Biochemist: Which surface of the target does this antibody Fv cover? The target is a ChrR-like cupin domain-containing protein.

Target sequence: MTHPEAIHFGENDLPFIDIGDGSQLKVLQLKRGEGLWIIENIFQAGYEVDKHKHTGPVWGYTSAGAWKYKEYDYVNRAGSFLYEPAGSVHTLQCVENNTRVWFQMYGSNINLDADDNITSIVDGQLTLDFYLAMCEEQGLPRPNVLVE

Starting design: VH: QVQLQQSDAELVKPGASVKISCKASGYTNTNYKLHWAKQKPEQGLEWIGYIRPSNGKTKYNEKFKGKATLTADKSSSTAYMQLNSLTSEDSAVYFCKRFFFKHWGQGTTLTVSS VL: DIQMTQSPASLSVSVGETVTITCRASENIRFMVAWYQQKQGKSPQLLVYAASMKADGVPSRFSGSGSGTQYSLKINSLQSEDFGSYYCQHSDPDTWTFGGGTRLEIK

Backbone model:
Amino acid sequence: MTHPEAIHFGENDLPFIDIGDGSQLKVLQLKRGEGLWIIENIFQAGYEVDKHKHTGPVWGYTSAGAWKYKEYDYVNRAGSFLYEPAGSVHTLQCVENNTRVWFQMYGSNINLDADDNITSIVDGQLTLDFYLAMCEEQGLPRPNVLVE
Amino acid sequence: QVQLQQSDAELVKPGASVKISCKASGYTNTNYKLHWAKQKPEQGLEWIGYIRPSNGKTKYNEKFKGKATLTADKSSSTAYMQLNSLTSEDSAVYFCKRFFFKHWGQGTTLTVSS
Amino acid sequence: DIQMTQSPASLSVSVGETVTITCRASENIRFMVAWYQQKQGKSPQLLVYAASMKADGVPSRFSGSGSGTQYSLKINSLQSEDFGSYYCQHSDPDTWTFGGGTRLEIK
């Protein structure tokens, strides 16, 4: 019997796709049975993610720049650890150009309007499918995303 | 910051050819597909096809094969659409667009009249 | 070839109302749907991609939804600047198909 081996991606092993106005997305891992998805974003100042509710927990690590939730006073900067409990609701706002954040997420993001009506549901599978399509559209190398 | 700037409006005679340009600025990546669409006055949008400037690969809507020819100059970040054997049915606004970006080109109005 | 059937063709509504525009694909297109707004004399502008992902700078009153063959664009609490034409699009990497459009007019 062999031991499972660690899997490593260097900075350039998976591409970032453009998602508009200089902001970018990379998908690192999807585990369908666990509802796990791991992504990395580069956000530009003024980028926002509409009010949303997480069905599962989220961990975030900021490696560069600054971003915050409109609902709270703290600002995530390089070195910041963020834990978002399942059921948390917030509105993301990017403060500085070239803000880089790694997210580990379980479950889905439920997007909400101002009256708290559900407008859309985004999960790891949808995000992966979009990432792969955009790699093809943007002429980027076919990524070997870690998928289980 | 991505901008798509198209060439000016054209007034041409039936039977002529015209070449419409679309220059991308704000990116150095020429691997993106560049799509073209047609819109006749007060009508909907029709997809014409795309070109991938990095390798010249094209795909056409069957309706426009023989009518449209897509080319690109990678070094100038400019794509071109040539329309041949023009008739009044070709009078329209023609747009270029990169997939999933916020902005279309501003449109190039083509008027074919005798 | 994928067909996109958009309805209604036109709507006359008042500011503050909620509007739903639908688009039916001739076969399962797995959320590869975009929605555009076009003001008269202007280029179309992207509102929604991947069926439900809102483009940067698009107001929260716009939302997309759907799966399989049925997709919708919803505009809550319509504003005066929302009048114009709307198009759905099957947004496949290789080919595009536009819906017939919906003209949204003030009552």
């Amino acid at each position: 019997m062999t031991h499972p081996e660690a899997i490593h991606f260097g900075e350039n092993d998976l591409p970032f796709i453009d998602i508009g106005d200089g902001s970018q997305l990379k998908v690192l891992q999807l585990k369908r049975g666990e509802g796990l998805w791991i992504i990395e974003n580069i956000f530009q100042a003024g980028y926002e993610v509409d009010k949303h509710k997480h069905t599962g927990p989220v961990w975030g690590y900021t490696s560069a720049g600054a971003w915050k939730y409109k609902e709270y006073d703290y600002v995530n900067r390089a070195g910041s650890f963020l834990y978002e409990p399942a059921g948390s609701v917030h509105t993301l706002q990017c403060v500085e150009n070239n803000t880089r954040v790694w997210f580990q997420m379980y479950g889905s993001n439920i997007n909400l309007d101002a009256d708290d009506n559900i407008t859309s549901i985004v999960d790891g599978q949808l995000t992966l499918d979009f990432y792969l399509a955009m790699c093809e559209e943007q002429g980027l190398p076919r990524p070997n995303v870690l998928v289980e | 910051q991505v901008q798509l700037q198209q060439s000016d409006a054209e007034l041409v005679k039936p039977g002529a050819s015209v070449k419409i340009s679309c220059k991308a600025s704000g990116y150095t990546n020429t691997n993106y597909k560049l799509h073209w669409a047609k819109q006749k006055p007060e009508q909907g949008l029709e997809w014409i096809g795309y070109i991938r400037p990095s390798n010249g690969k094209t795909k056409y809507n069957e309706k426009f094969k023989g009518k449209a020819t897509l080319t690109a100059d990678k070094s100038s970040s400019t794509a071109y659409m040539q329309l041949n054997s023009l008739t009044s049915e070709d009078s329209a606004v023609y747009f270029c667009k990169r997939f999933f970006f916020k902005h279309w080109g501003q449109g190039t109005t083509l008027t074919v009249s005798s | 070839d994928i067909q996109m059937t958009q309805s209604p063709a036109s709507l006359s509504v008042s500011v503050g109302e909620t509007v739903t525009i639908t688009c039916r694909a001739s076969e399962n297109i797995r959320f590869m749907v975009a929605w555009y707004q076009q003001k008269q004399g202007k280029s179309p502008q992207l509102l929604v991609y991947a069926a439900s992902m809102k483009a940067d700078g698009v107001p929260s009153r716009f939302s997309g939804s759907g799966s399989g063959t049925q997709y919708s664009l919803k505009i809550n609490s319509l504003q005066s600047e929302d009048f114009g034409s709307y198009y759905c699009q099957h947004s496949d990497p290789d080919t595009w198909t536009f819906g017939g459009g919906t003209r949204l007019e003030i009552k």

Structural biologist: Mainly a helix bearing hydrophobic Phe130 and Met134 alongside acidic Asp129, Glu136 and Glu137, plus a strand around Ser120. Binder residues are marked HC or LC for heavy or light chain, and numbering is sequential along each chain. All structures and binding changes here are predictions, not measurements.

Biochemist: LC Met53 only grazes target Val122 and Leu126. Does LC M53F give better affinity than our template, the best design so far?

Structural biologist: No, predicted affinity is about equal, so the starting design remains the template. The ring rests against target Val122, apparently adding little.

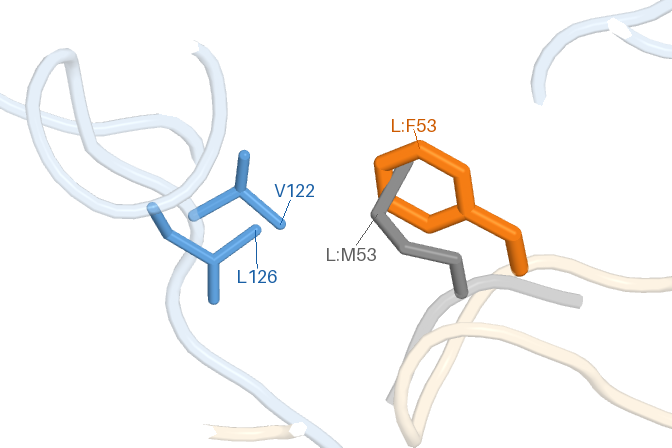
LC M53F beside target Val122 and Leu126, with the old side chain gray, the new one orange and target residues blue. Each close-up shows one of several predicted models, with close polar atoms joined by dashes; the description keeps to bonds found in a majority of the models.

Biochemist: HC Arg52 forms a salt bridge with target Glu136 and hydrogen bonds to the backbone of Glu136 and Glu137. Would HC R52K hurt binding?

Structural biologist: Yes, it's predicted to hurt badly. No reliable pose emerges, leaving the cause unclear, but keeping a positive charge here evidently isn't enough.

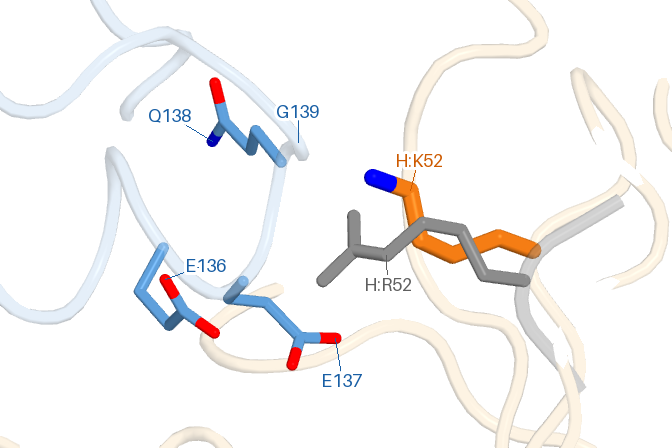
HC R52K beside target Glu136, Glu137, Gln138 and Gly139.

Biochemist: HC Lys33 pairs with target Glu136 and shares a backbone hydrogen bond with Glu137, while LC Tyr49 lies against target Phe130. Is it true that HC K33T/LC Y49I would impair recognition?

Structural biologist: True, predicted recognition is severely impaired, and the binder can't be placed with confidence. Losing the salt bridge or the aromatic contact could each be responsible.

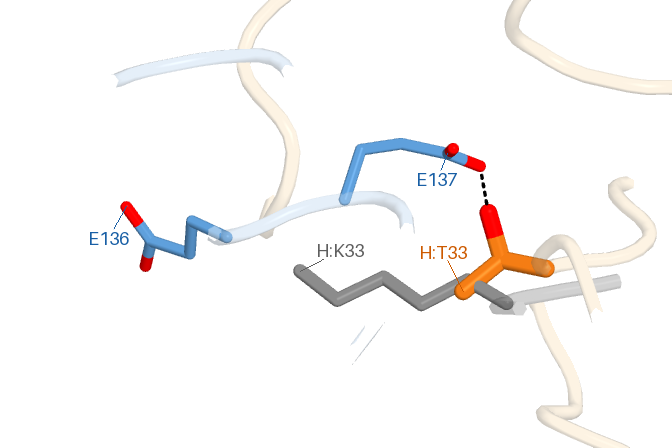
HC K33T beside target Glu136 and Glu137.

Biochemist: HC R52S/LC M32F replaces that arginine at target Glu136 and Glu137, and a methionine that brushes target Ala133. Would you expect it to destabilise the complex?

Structural biologist: No, the complex is predicted to be stabilised, and this becomes the template. HC Ser52 makes no lasting contact, while LC Phe32 sits on target Ala133. Elsewhere, LC Tyr49 gains a hydrogen bond to the target Ile19 backbone, and LC Ala50 meets target Phe130. Better packing may explain it, though neither substitution can be credited alone. In this combination the arginine is dispensable.

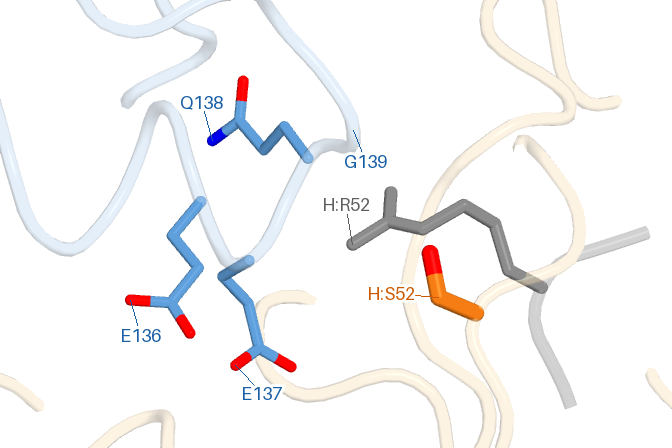
HC R52S beside target Glu136, Glu137, Gln138 and Gly139.

Biochemist: LC Phe31 touches target Leu126, Asp129 and Phe130. Is LC F31Y tolerated without loss of affinity?

Structural biologist: Yes, with predicted affinity essentially unchanged, so the template stays. Of those contacts, tyrosine keeps only Leu126, while HC Tyr32 gains packing against target Asp18. The added hydroxyl seems to offer no advantage.

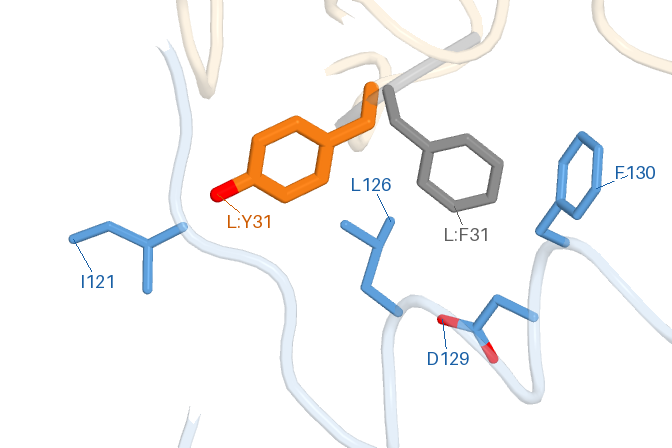
LC F31Y beside target Ile121, Leu126, Asp129 and Phe130.

Biochemist: HC Lys33 engages target Glu136 and Glu137, and HC Phe99 lies on target Met134 and Glu137. Does HC K33N/F99D give better affinity?

Structural biologist: No, predicted affinity is far poorer, with no dependable pose. Removing a positive charge and replacing a ring with a carboxylate probably suits this acidic helix badly, though the two effects can't be separated.

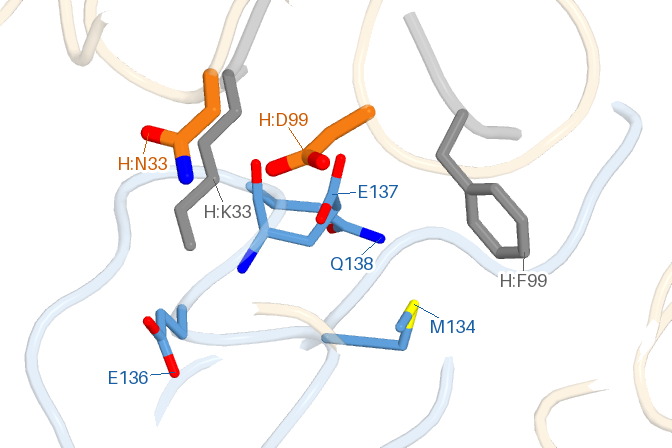
HC K33N/F99D laid onto the template's pose, near target Met134, Glu136 and Glu137.

Biochemist: HC Asn31 touches target Gly139, and LC Pro93 touches target Ala133. Would HC N31K/LC P93S hurt how the binder sticks?

Structural biologist: Yes, it's predicted to hurt greatly. Yet both contacts persist, and the serine adds a hydrogen bond to target Glu136, so the contacts don't explain it. Losing proline might loosen its loop, but the lysine could also be at fault.

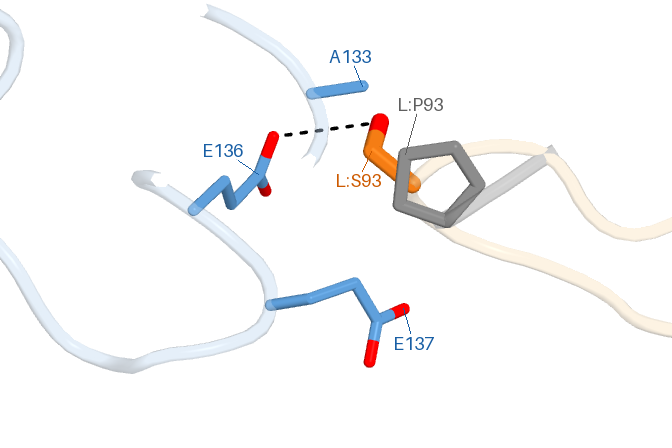
LC P93S beside target Ala133, Glu136 and Glu137.

Biochemist: Back to LC Phe31, on target Leu126, Asp129 and Phe130. Suppose I say LC F31L impairs recognition. True?

Structural biologist: Not true; predicted recognition improves, making this the template. Leucine keeps target Leu126 and reaches Ser120. Neighbouring LC Phe32 gains target Asp129, although LC Ala50 leaves target Phe130. A smaller, branched hydrophobic group may fit better between helix and strand than either ring does.

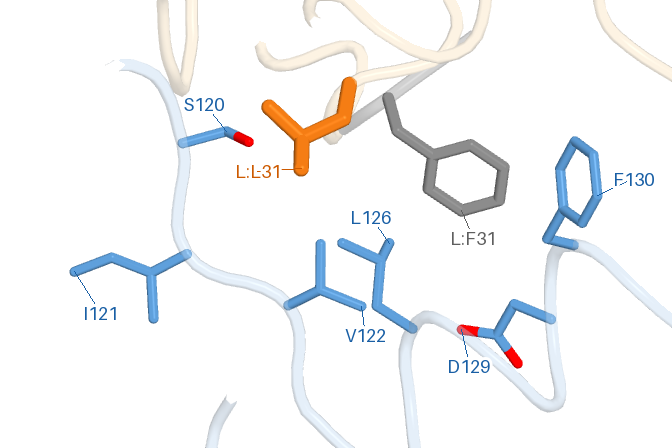
LC F31L beside target Ser120, Leu126, Asp129 and Phe130.

Biochemist: LC Leu31 now touches target Ser120 and Leu126, whereas LC Val33 has no consistent target contact. Would you expect LC L31F/V33I to destabilise the complex?

Structural biologist: Yes, the modelled complex is less stable. The restored ring regains its old contacts, but LC Phe32 loses target Asp129 and Phe130, and LC Ile33 stays off the interface. The adjacent rings may compete for one patch, though the isoleucine could contribute too.

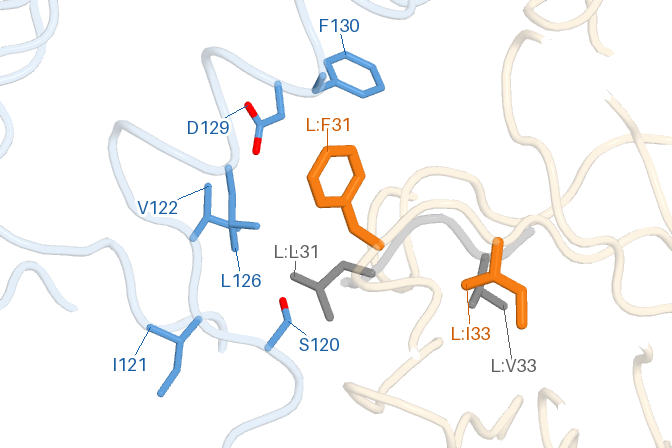
LC L31F/V33I near target Ser120, Leu126, Asp129 and Phe130.

Biochemist: HC Asn31 rests against target Gly139. Is HC N31Y tolerated without loss of affinity?

Structural biologist: No, much of the predicted affinity is lost, and the pose becomes uncertain. The space beside that glycine may not accept a larger side chain, which would also fit the variant with lysine here.

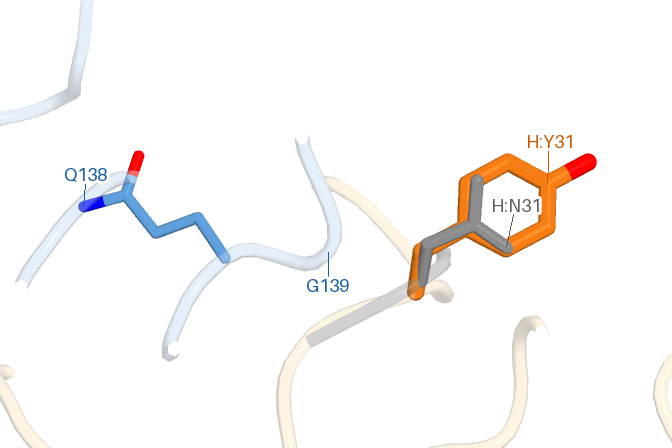
HC N31Y beside target Gln138 and Gly139.

Biochemist: LC Ser52 hydrogen bonds to target Ser120. Does LC S52R give better affinity than the template has?

Structural biologist: No, computed affinity is much poorer, and no convincing pose appears. Serine makes a short-range bond to the strand, where a long, charged arginine probably lacks room.

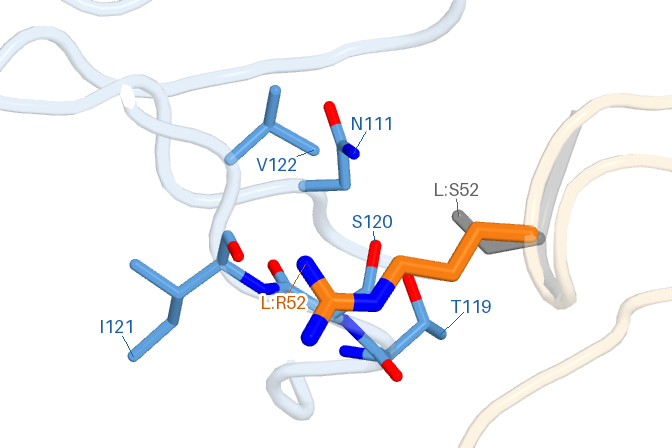
LC S52R laid onto the template's pose, near target Asn111, Thr119, Ser120 and Val122.

Biochemist: HC Phe99 contacts target Met134 and Glu137, and LC Phe32 covers target Asp129, Phe130 and Ala133. Would HC F99L/LC F32Y hurt binding?

Structural biologist: No, the prediction shows no real effect, and the template stands. Leucine keeps both contacts, suggesting that hydrophobic bulk suffices there. The new tyrosine keeps only target Phe130, and LC Tyr49 trades that residue for target Gly20. Opposing effects could be cancelling.

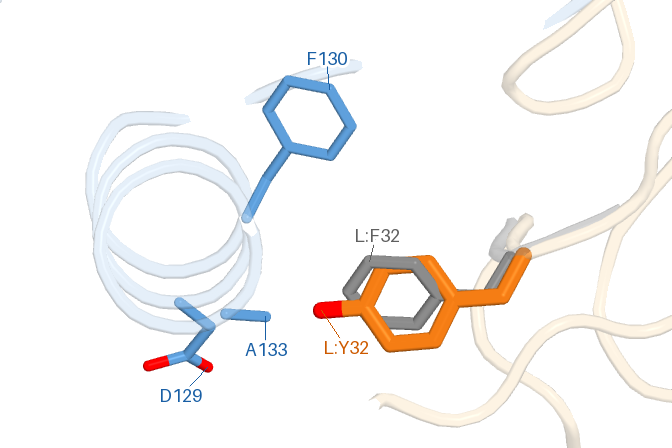
LC F32Y beside target Asp129, Phe130 and Ala133.

Biochemist: LC Arg30 leans on target Leu126 and forms a salt bridge with Asp129, while LC Leu31 spans target Ser120 and Leu126. Is it true that LC R30M/L31N would impair recognition?

Structural biologist: True, predicted recognition falls sharply, without a trustworthy pose. Methionine can't form the salt bridge, and asparagine puts a polar amide beside a target leucine. Either might account for the loss.

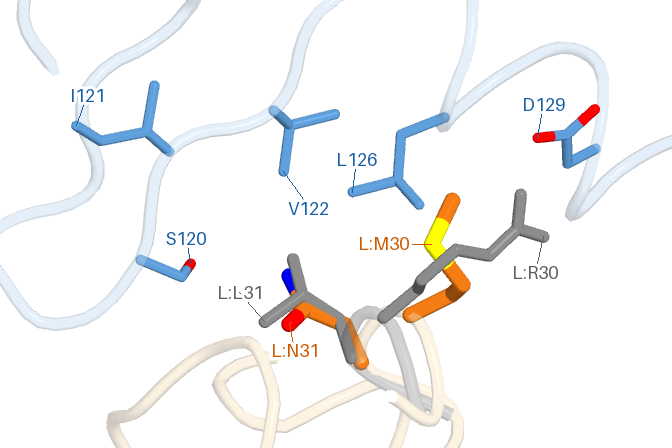
LC R30M/L31N laid onto the template's pose, near target Ser120, Leu126 and Asp129.

Biochemist: LC Lys54 forms a salt bridge with target Asp50. Would you expect LC K54R to destabilise the complex?

Structural biologist: No, predicted stability stays about the same, and the template keeps lysine. Arginine preserves the bridge, although LC Phe32 slips off target Asp129. Either positive side chain seems adequate.

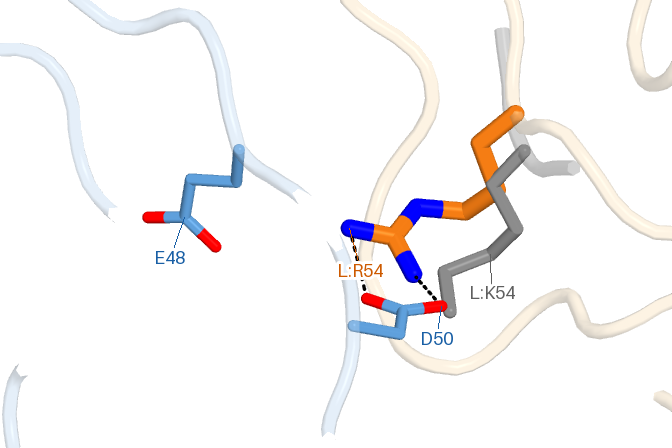
LC K54R beside target Glu48 and Asp50.

Biochemist: Neither HC Phe101 nor LC Met53 consistently touches the target in this template. Is HC F101D/LC M53F tolerated without loss of affinity?

Structural biologist: Yes, and predicted affinity even improves, so this becomes the template. LC Phe53 settles on target Val122, while HC Asp101 makes no regular contact. LC Ala50 regains target Phe130, and HC Tyr32 exchanges its hydrogen bond with target Asp18 for packing on Glu137. LC M53F alone is neutral in the starting design, so the aspartate may help indirectly by shaping its loop, or the ring may suit the changed background.

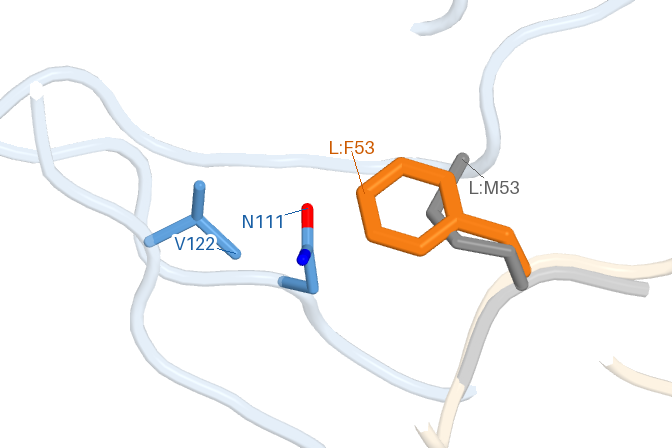
LC M53F beside target Asn111 and Val122.

Biochemist: HC Tyr32 now lies against target Glu137 and Gln138. Does HC Y32F give better affinity?

Structural biologist: No, expected affinity is about equal, so tyrosine stays. Phenylalanine touches target Asp18 and Gln138, suggesting the hydroxyl matters little here.

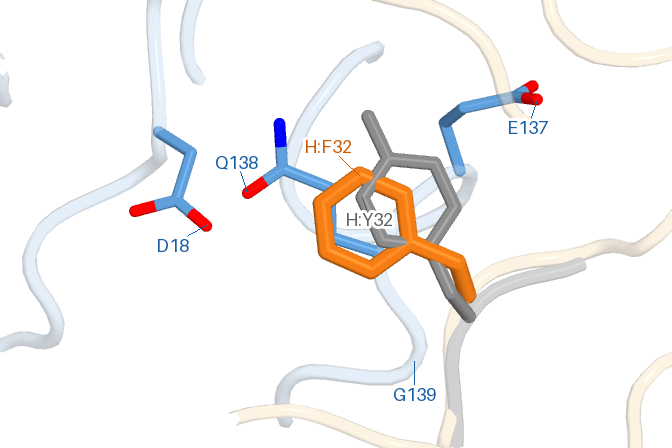
HC Y32F beside target Asp18, Glu137, Gln138 and Gly139.

Biochemist: Which design comes out best overall?

Structural biologist: The one carrying HC R52S/F101D and LC F31L/M32F/M53F. It is predicted to bind far better than the start, with a confidently modelled interface.

Final design: VH: QVQLQQSDAELVKPGASVKISCKASGYTNTNYKLHWAKQKPEQGLEWIGYISPSNGKTKYNEKFKGKATLTADKSSSTAYMQLNSLTSEDSAVYFCKRFFDKHWGQGTTLTVSS VL: DIQMTQSPASLSVSVGETVTITCRASENIRLFVAWYQQKQGKSPQLLVYAASFKADGVPSRFSGSGSGTQYSLKINSLQSEDFGSYYCQHSDPDTWTFGGGTRLEIK

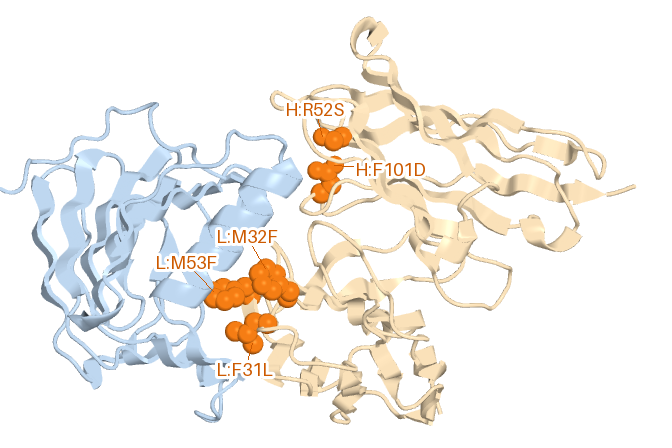
The whole final complex, with the target pale blue, the binder pale orange and side chains that differ from the start as orange spheres.

Biochemist: So what does this target want from a binder?

Structural biologist: The predictions favor hydrophobic cover for the helix: HC Phe99 and HC Phe100 on target Met134, with HC Phe100, LC Phe32 and LC Tyr49 around target Phe130. Leucine may also serve at HC 99, and it outperforms phenylalanine at LC 31. Along the strand, the favored design has small LC Ser52 bonding to target Ser120 and LC Phe53 on target Val122.

Around that core, the predictions favor positive partners for the target's acids: HC Lys33 for Glu136, LC Arg30 for Asp129, and lysine or arginine at LC 54 for Asp50. They argue against bulky residues at HC 31 or LC 52, and against lysine at HC 52. Less certainly, because those substitutions come in pairs, they discourage removing HC Lys33, LC Arg30, LC Tyr49 or LC Pro93, or putting aspartate at HC 99 or asparagine at LC 31.